# Design review: an antibody Fv against a YD repeat-containing protein

Target, a YD repeat-containing protein from Glycomycetaceae (residues unprefixed): MTWTWHFTDASGEPVEAPEGGDHSNQGDAESWLGEIWRDLAEEGAVMAILKEDDRTEYEMPLTSPE

Starting Fv (heavy chain H:, light chain L:, each numbered sequentially): VH: QVQLVQSGAEVKKPGASVKVSCKAFGYTFTKRDIHWVRQAPGQGLEWVGWIYPKDGETNYAQKFQGRVTMTRDTSISTAYMELSRLRSDDTAVYYCARGEGFLNKFDIWGQGTMVTVSS VL: DIQMTQSPSSVSASVGDRVTIACRASESVDIQLNWYQQRPGKAPQLLIYAAYSLYSGVPSRFSGSGSGTDFTLTINSLQPEDFATYYCQQGYSYPTTFGGGTKLEIK

Folding the sequences together gives this model.
């Protein structure tokens, strides 16, 4: 099973995921994003959607309110 | 293999300052936030703040603003928390913990540093 | 600040029991709710993050559920090593805040 991230900006439009976005498990996918999420936020990403194949595991904001 | 190792226990008088260190092993120090969390004897956990070691950016809980300073030395993979104008209700175990990105989860914790503030 | 309220504050249970611990946030934290176990004299250890995801190496008898304001940690078939204090923590906004803890004691 492949774990992937999908990102959207404030308008809900896709933001391109950088290389290295495919993972074999959830923990590796989350650790990868934990190292780069600030870079993604600087590119305009505001929402992150984690999927296992076609199934959405969760979606959440990249930045904390405040 | 990943671990955080803290400096030893401190006994201080009211009005003094304490500086606790937290040395990181087994991961890239500059890529993860270091959070500080304290626990008074027999009490729960209280967040003090974080530092992002890459650029030194900090965020402090309002309660500690003006009394806490968090710094780091990237050459030795070490974060520091200094708390000034100590009072007896600052007596606690102070933990450093590695944040895991945007989830603000603390996956690796230091062993804790007991700071006792008494006359 | 988002206040986290845990209940019960303590619970007595036997090995093999099922225990449920509740955590309520004063405002929505979406799924950014984490659970920690703290054994006496030790640092906290992460158990559950993102409301329901098991941290690496955590036994499957631990599970989490909930979203928004109401969250639950469930421990199925308690083991001797599970007698500890449990904390929830919201990771949604700063200051990140913890519940008051639930002490799980042997009956």
């Amino acid at each position: 099973m492949t774990w992937t991230w999908h990102f959207t900006d404030a308008s809900g439009e896709p933001v391109e995921a950088p290389e290295g976005g495919d993972h074999s498990n959830q923990g590796d996918a989350e650790s990868w994003l934990g190292e780069i999420w600030r870079d993604l936020a600087e590119e305009g990403a505001v929402m992150a959607i984690l999927k296992e194949d076609d199934r959405t595991e969760y979606e959440m904001p990249l930045t904390s309110p405040e | 293999q990943v671990q955080l190792v803290q400096s030893g226990a401190e006994v201080k008088k009211p009005g003094a300052s304490v500086k606790v260190s937290c040395k990181a092993f087994g991961y890239t120090f500059t890529k993860r936030d270091i959070h500080w969390v304290r626990q008074a004897p027999g009490q729960g956990l209280e967040w003090v703040g974080w530092i992002y070691p890459k650029d030194g950016e900090t965020n402090y809980a309002q309660k500690f603003q003006g009394r806490v300073t968090m710094t780091r030395d990237t050459s030795i993979s070490t974060a520091y928390m200094e708390l000034s104008r100590l009072r007896s209700d600052d007596t606690a175990v102070y933990y450093c913990a590695r944040g895991e990105g945007f989830l603000n989860k603390f996956d690796i914790w230091g062993q804790g540093t007991m700071v006792t503030v008494s006359s | 600040d988002i206040q986290m309220t845990q209940s019960p504050s303590s619970v007595s249970a036997s090995v093999g029991d099922r225990v449920t611990i509740a955590c309520r946030a004063s405002e929505s934290v979406d799924i950014q709710l984490n659970w920690y176990q703290q054994r006496p004299g030790k640092a906290p250890q992460l158990l559950i993050y993102a409301a329901y995801s098991l941290y690496s190496g955590v036994p499957s008898r631990f599970s989490g559920s909930g979203s928004g304001t109401d969250f639950t940690l469930t421990i199925n078939s308690l083991q001797p090593e599970d007698f500890a204090t449990y904390y929830c923590q919201q990771g949604y906004s700063y200051p990140t805040t913890f519940g008051g803890g639930t002490k799980l004691e042997i009956k």

All structures and outcomes here were predicted by computation, not measured.

## Step 1

Predicted affinity was compromised by H:p.Arg32Met with H:p.Tyr52Ile, so the starting design remained the template, the best design so far. H:Arg32 had hydrogen-bonded to Ser31, and H:Tyr52 had rested against Arg38. The variant could not be placed reliably on the target, leaving each mutation's role unclear.

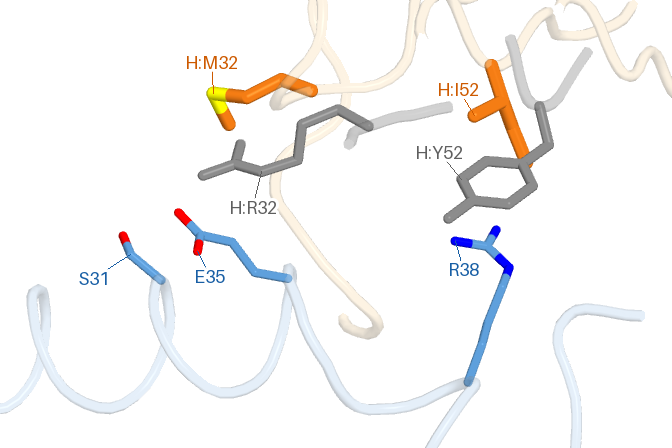
H:p.Arg32Met and H:p.Tyr52Ile near Ser31, Glu35 and Arg38, with old side chains gray, new ones orange and target residues blue. Throughout, dashed lines are the polar contacts of just the one model drawn; some don't hold up in repeat predictions, and the text doesn't count them.

## Step 2

H:p.Phe102Leu with L:p.Tyr92Phe reduced modelled target engagement relative to the template. H:Phe102, in CDR-H3, had nestled among Trp5, Leu33, Gly34, Trp37 and Met60, while L:Tyr92 had touched Pro65 and hydrogen-bonded through its backbone to Ser64. Leucine may have underfilled that hydrophobic pocket, but no dependable complex emerged to show it.

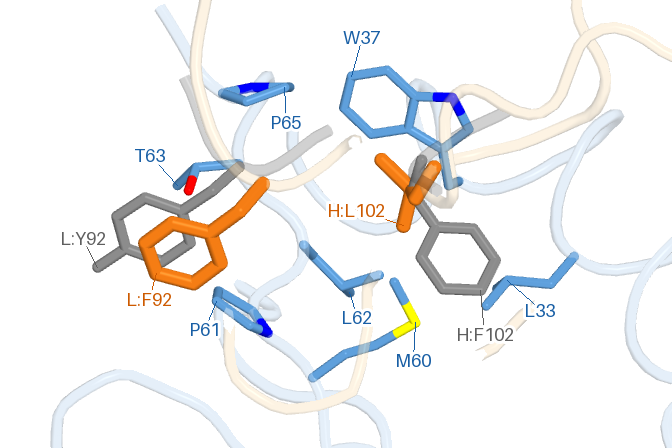
H:p.Phe102Leu and L:p.Tyr92Phe with Leu33, Trp37, Met60 and Pro65.

## Step 3

H:p.Phe102Ile with L:p.Tyr94Thr was expected to leave the Fv binding less tightly. The variant's binding geometry was uncertain. Because L:Tyr94 had only grazed Ser64, suspicion fell on the loss of the H:Phe102 ring, although the pair did not isolate it.

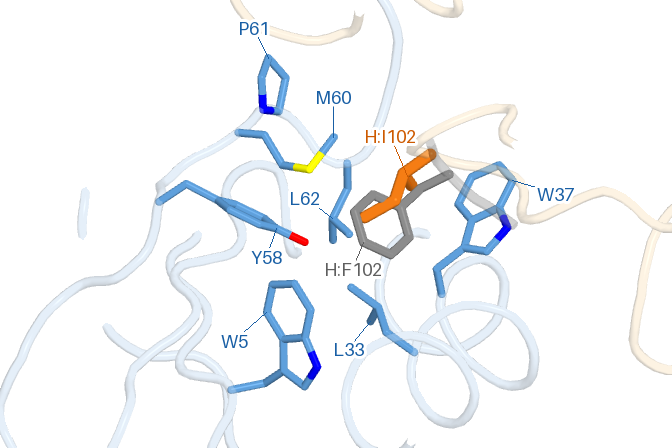
H:p.Phe102Ile among Trp5, Leu33, Trp37 and Met60.

## Step 4

Between the template and the variant carrying H:p.Lys31Leu and L:p.Thr96Phe, the better predicted binder was the variant, which became the template. In CDR-H1, H:Leu31 still lay against Glu35, without lysine's salt bridge, and H:Arg32 joined it there. In CDR-L3, L:Phe96 reached Pro65, whereas threonine had made no lasting contact, and L:Tyr94 replaced L:Tyr92 against that proline. Aromatic faces suit proline rings, a plausible source of the gain, though neither mutation was tested alone.

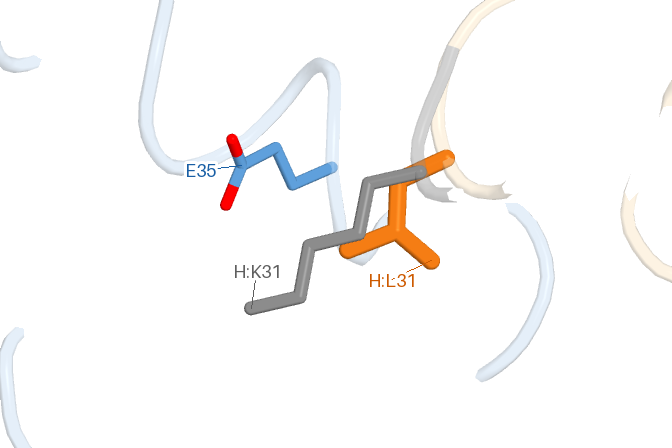
H:p.Lys31Leu beside Glu35.

## Step 5

For H:p.Lys54Asp with L:p.Tyr92Met, computed affinity fell, and the template stood. Neither residue at H:54 engaged the target steadily, and both at L:92 only skimmed Pro65 and Glu66. The cost may have been indirect: H:Arg32 lost its packing against Glu35, and H:Phe102 exchanged Met60 for Glu30.

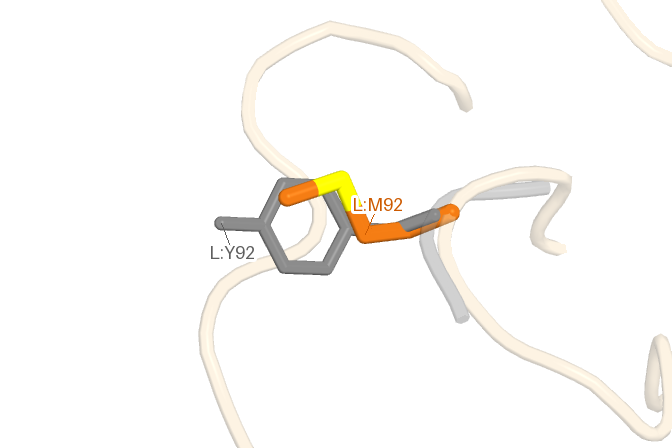
L:p.Tyr92Met, with no target residue near enough to draw.

## Step 6

L:p.Gln32Asn with L:p.Tyr94Asp lowered predicted engagement, and both were dropped. L:Asn32 preserved glutamine's contact with Met60. L:Asp94, however, lost Pro65, as did L:Phe96, and the return of L:Tyr92 to that proline apparently did not compensate.

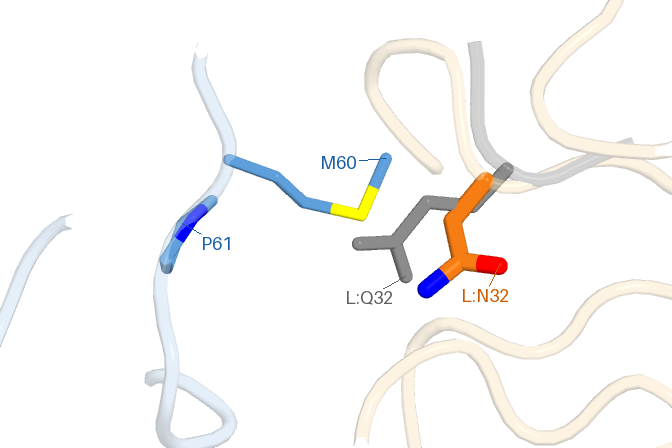
L:p.Gln32Asn beside Met60 and Pro61.

## Step 7

H:p.Asp33Tyr was predicted to loosen binding and was not kept. The CDR-H1 aspartate had formed a salt bridge with Arg38. Tyrosine instead hydrogen-bonded to Arg38 and leaned on it and Trp37, while H:Asp55 and H:Glu57 took up salt bridges to the arginine. A compact acid at H:33 seemed to be worth more than these added contacts.

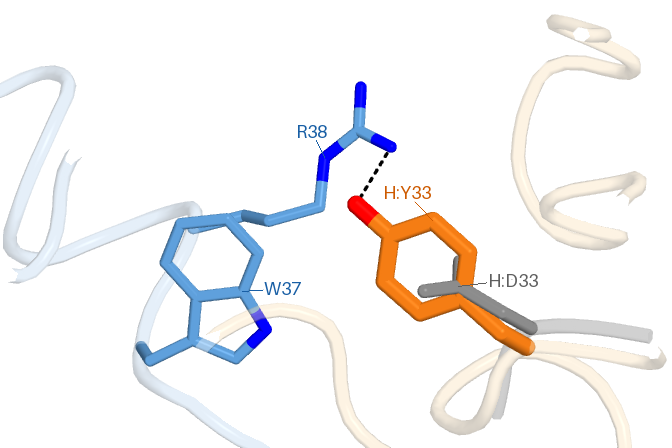
H:p.Asp33Tyr beside Trp37 and Arg38.

## Step 8

Compared with the variant bearing H:p.Leu31Lys and L:p.Tyr94Asp, the template remained the better modelled binder. Lysine restored the salt bridge to Glu35, but L:Asp94 and L:Phe96 ceded Pro65 to L:Tyr92. The same rearrangement in step 6 pointed to the shared aspartate, without proving it responsible.

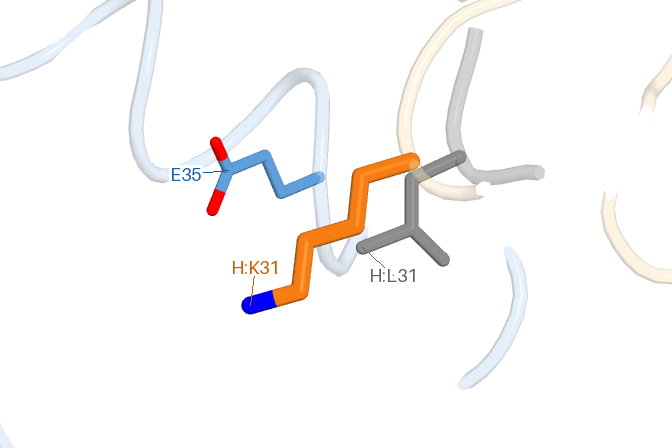
H:p.Leu31Lys beside Glu35.

## Step 9

Expected affinity declined with H:p.Tyr52Asp and L:p.Ser93Lys, and neither was retained. L:Lys93 settled against Glu66, which serine had merely brushed. In CDR-H2, H:Asp52 hardly reached Arg38, suggesting that complementary charge could not replace a ring lying against the arginine. Packing of H:Arg32 with Glu35 and L:Ile31 with Met60 also disappeared.

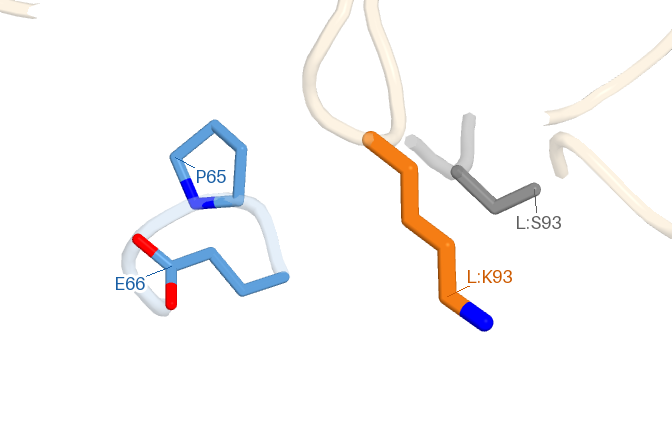
L:p.Ser93Lys near Pro65 and Glu66.

## Step 10

H:p.Arg32Ser with H:p.Leu103Asn reduced computed engagement, leaving the template unchanged. Serine gave up arginine's packing and salt bridge with Glu35, while H:Asn103 kept leucine's contact with Met60 but lost Glu30. Either the missing charge or a polar amide beside methionine could have been the cause.

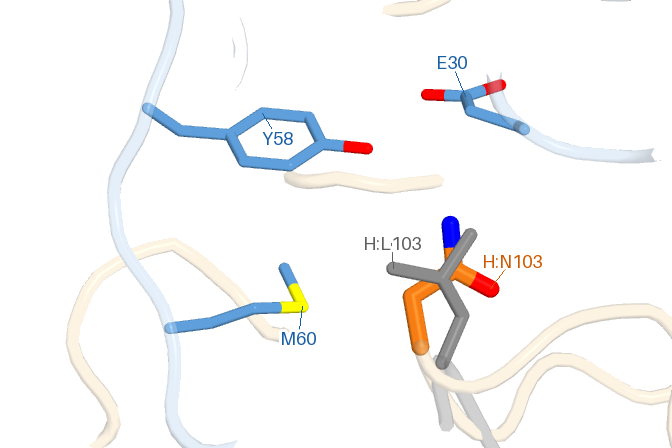
H:p.Leu103Asn with Glu30, Tyr58 and Met60.

## Step 11

H:p.Glu100Pro with L:p.Gly91Pro was expected to weaken the Fv's hold, and the pair was set aside. Both prolines, like their predecessors, made only glancing contact. H:Leu103 gained Tyr58 and H:Lys105 formed a salt bridge with Glu30, but H:Arg32 let go of Glu35. Proline's restricted backbone may have suited one or both loops poorly.

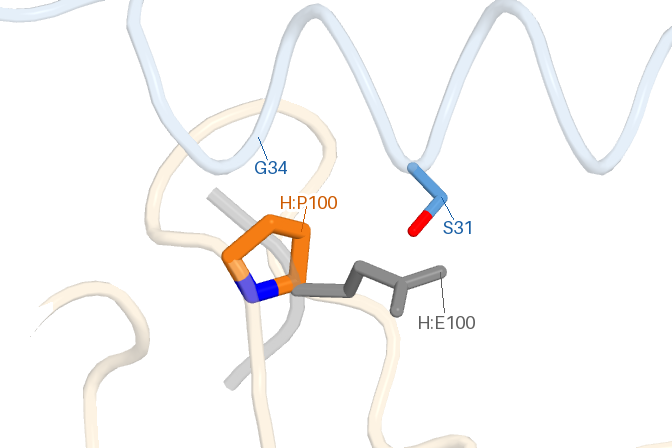
H:p.Glu100Pro near Ser31 and Gly34.

## Step 12

Of the template and the H:p.Phe102Val variant, the template remained the stronger predicted binder. Valine retained Trp37, Met60 and Leu62 but no longer reached Trp5, Leu33 or Gly34. L:Ile31 and L:Gln32 also lost Met60, and H:Leu103 lost Glu30. Consistent with steps 2 and 3, the pocket appeared to need more than a smaller aliphatic side chain.

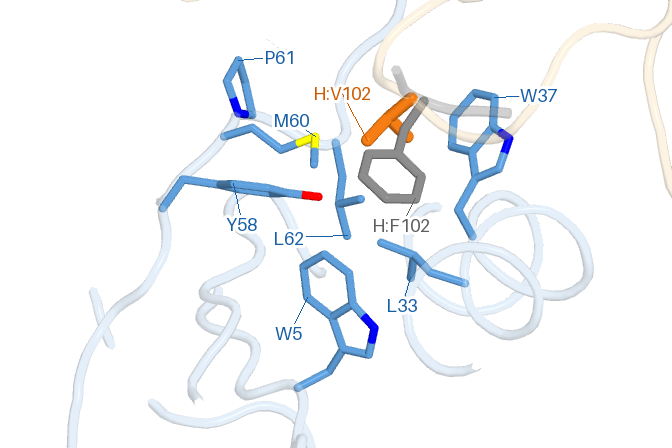
H:p.Phe102Val among Trp5, Leu33, Trp37, Met60 and Leu62.

## Step 13

With H:p.Tyr52Asp and L:p.Gln32Phe, predicted affinity was severely compromised, and both were discarded. The original residues had lain against Arg38 and Met60, respectively. Without a trustworthy model of the new complex, contacts could not explain the size of the drop.

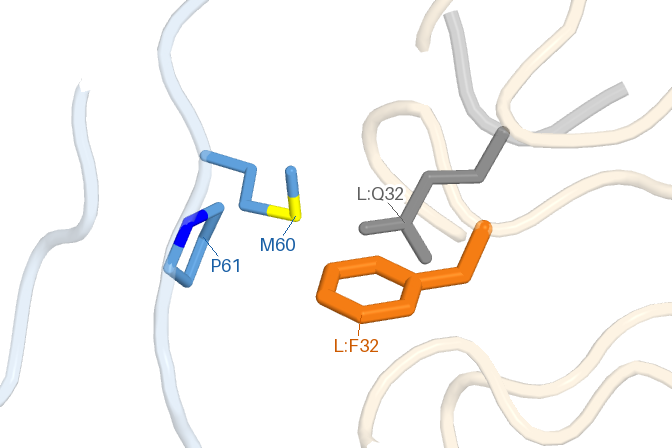
L:p.Gln32Phe beside Met60 and Pro61.

## Step 14

L:p.Tyr52Trp improved modelled engagement and entered the template. This CDR-L2 tyrosine had hydrogen-bonded to the backbone of Glu57, and tryptophan also bonded to that residue. The indole may have offered better geometry, but the contacts did not clearly explain the gain, since H:Arg32 lost packing with Glu35 and H:Phe102 with Met60.

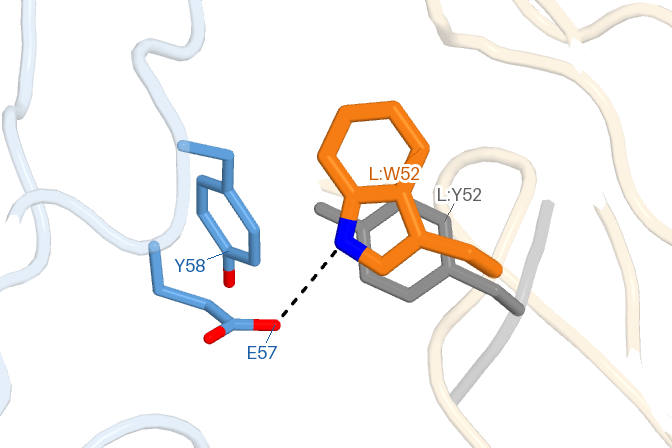
L:p.Tyr52Trp beside Glu57 and Tyr58.

## Step 15

L:p.Tyr49Asn was predicted to leave binding less tight and was not adopted. This framework tyrosine had both pressed against and hydrogen-bonded to Glu30, whereas asparagine, probably too short, only brushed Glu30 and Tyr58. CDR-H3 adjusted without making up the loss: H:Phe102 traded Gly34 for Met60, H:Leu103 gained Tyr58, and H:Lys105 paired with Glu30.

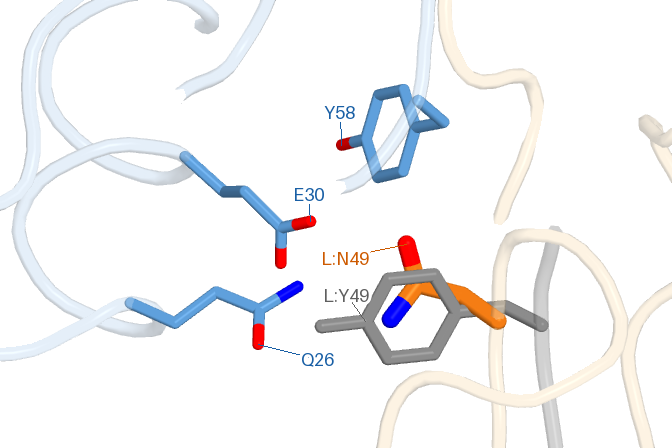
L:p.Tyr49Asn with Gln26, Glu30 and Tyr58.

## Step 16

Between the template and the variant carrying H:p.Glu100Asp and H:p.Lys105Arg, the prediction favored the variant, which became the template. H:Glu100 had rested on Gly34, while the shorter H:Asp100 hydrogen-bonded through its backbone to Trp37. H:Arg105 just reached Glu30, where lysine had lacked a steady contact, and H:Arg32 gained a hydrogen bond to the Ser31 backbone. Together, these charge-preserving mutations may have seated CDR-H3 better against the target's helix.

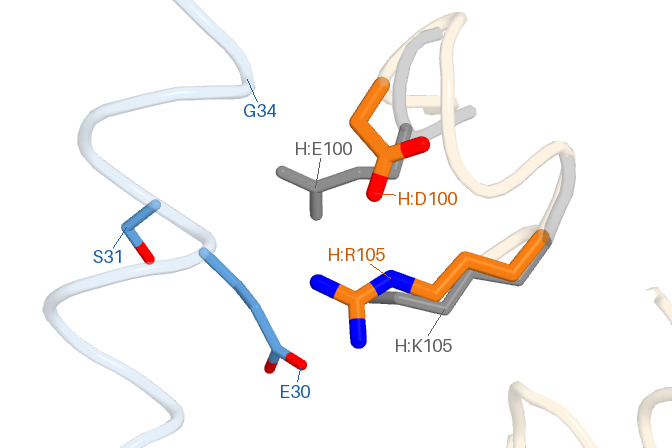
H:p.Glu100Asp and H:p.Lys105Arg near Glu30, Ser31 and Gly34.

## Step 17

For H:p.Asp100Tyr with L:p.Gln32Val, computed affinity fell sharply, and the template stood. H:Tyr100 exchanged the Trp37 bond for packing against Glu30 and Ser31 and hydrogen bonds to their backbones. L:Val32 met Pro61 instead of Met60. Despite other gains, including H:Phe102 on Met60, H:Leu103 lost Glu30 and L:Tyr94 lost its backbone hydrogen bond with Glu66. The new contacts may have come at the expense of overall fit.

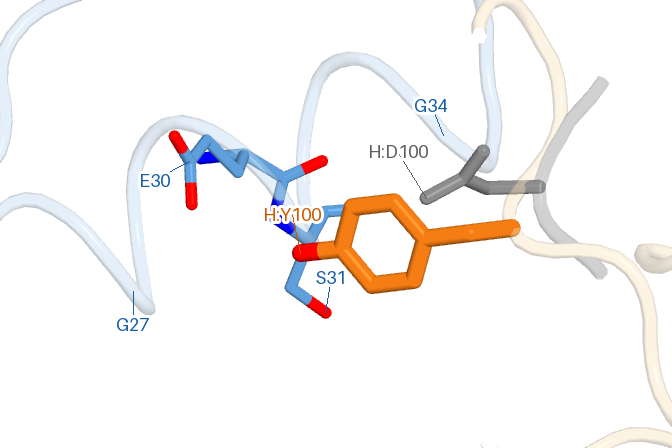
H:p.Asp100Tyr with Gly27, Glu30, Ser31 and Gly34.

## The resulting design

The step 16 template was best overall, with far better predicted binding than the start. It carried H:p.Lys31Leu, H:p.Glu100Asp, H:p.Lys105Arg, L:p.Tyr52Trp and L:p.Thr96Phe.

Final sequence: VH: QVQLVQSGAEVKKPGASVKVSCKAFGYTFTLRDIHWVRQAPGQGLEWVGWIYPKDGETNYAQKFQGRVTMTRDTSISTAYMELSRLRSDDTAVYYCARGDGFLNRFDIWGQGTMVTVSS VL: DIQMTQSPSSVSASVGDRVTIACRASESVDIQLNWYQQRPGKAPQLLIYAAWSLYSGVPSRFSGSGSGTDFTLTINSLQPEDFATYYCQQGYSYPFTFGGGTKLEIK

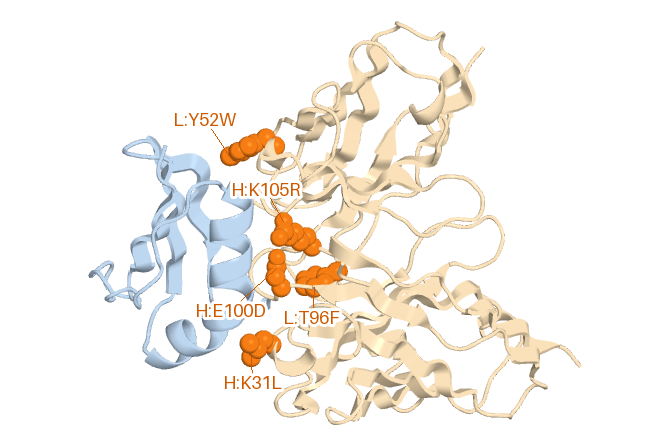
The final complex, with the target pale blue, the Fv pale orange and side chains differing from the start as orange spheres.

## What the target wanted

The predictions favored phenylalanine at H:102 in the pocket around Trp5, Leu33 and Trp37, a compact acid at H:33 facing Arg38, tyrosine at L:49 against Glu30, and tryptophan at L:52 beside Glu57. Single mutations supported each of these choices.

Paired mutations gave less direct support to aromatics at L:94 and L:96 around Pro65, tyrosine at H:52 against Arg38, and H:Leu103 and L:Gln32 on Met60. Along the helix, the preferred combination was H:Leu31, H:Arg32, H:Asp100 and H:Arg105.

The predictions disfavored shrinking the contacting aromatics, as well as the pair of CDR3 prolines. Both of the steepest losses included a hydrophobic replacement for L:Gln32, though never alone. Extra salt bridges or hydrogen bonds did not reliably improve predicted binding when established contacts were lost in exchange.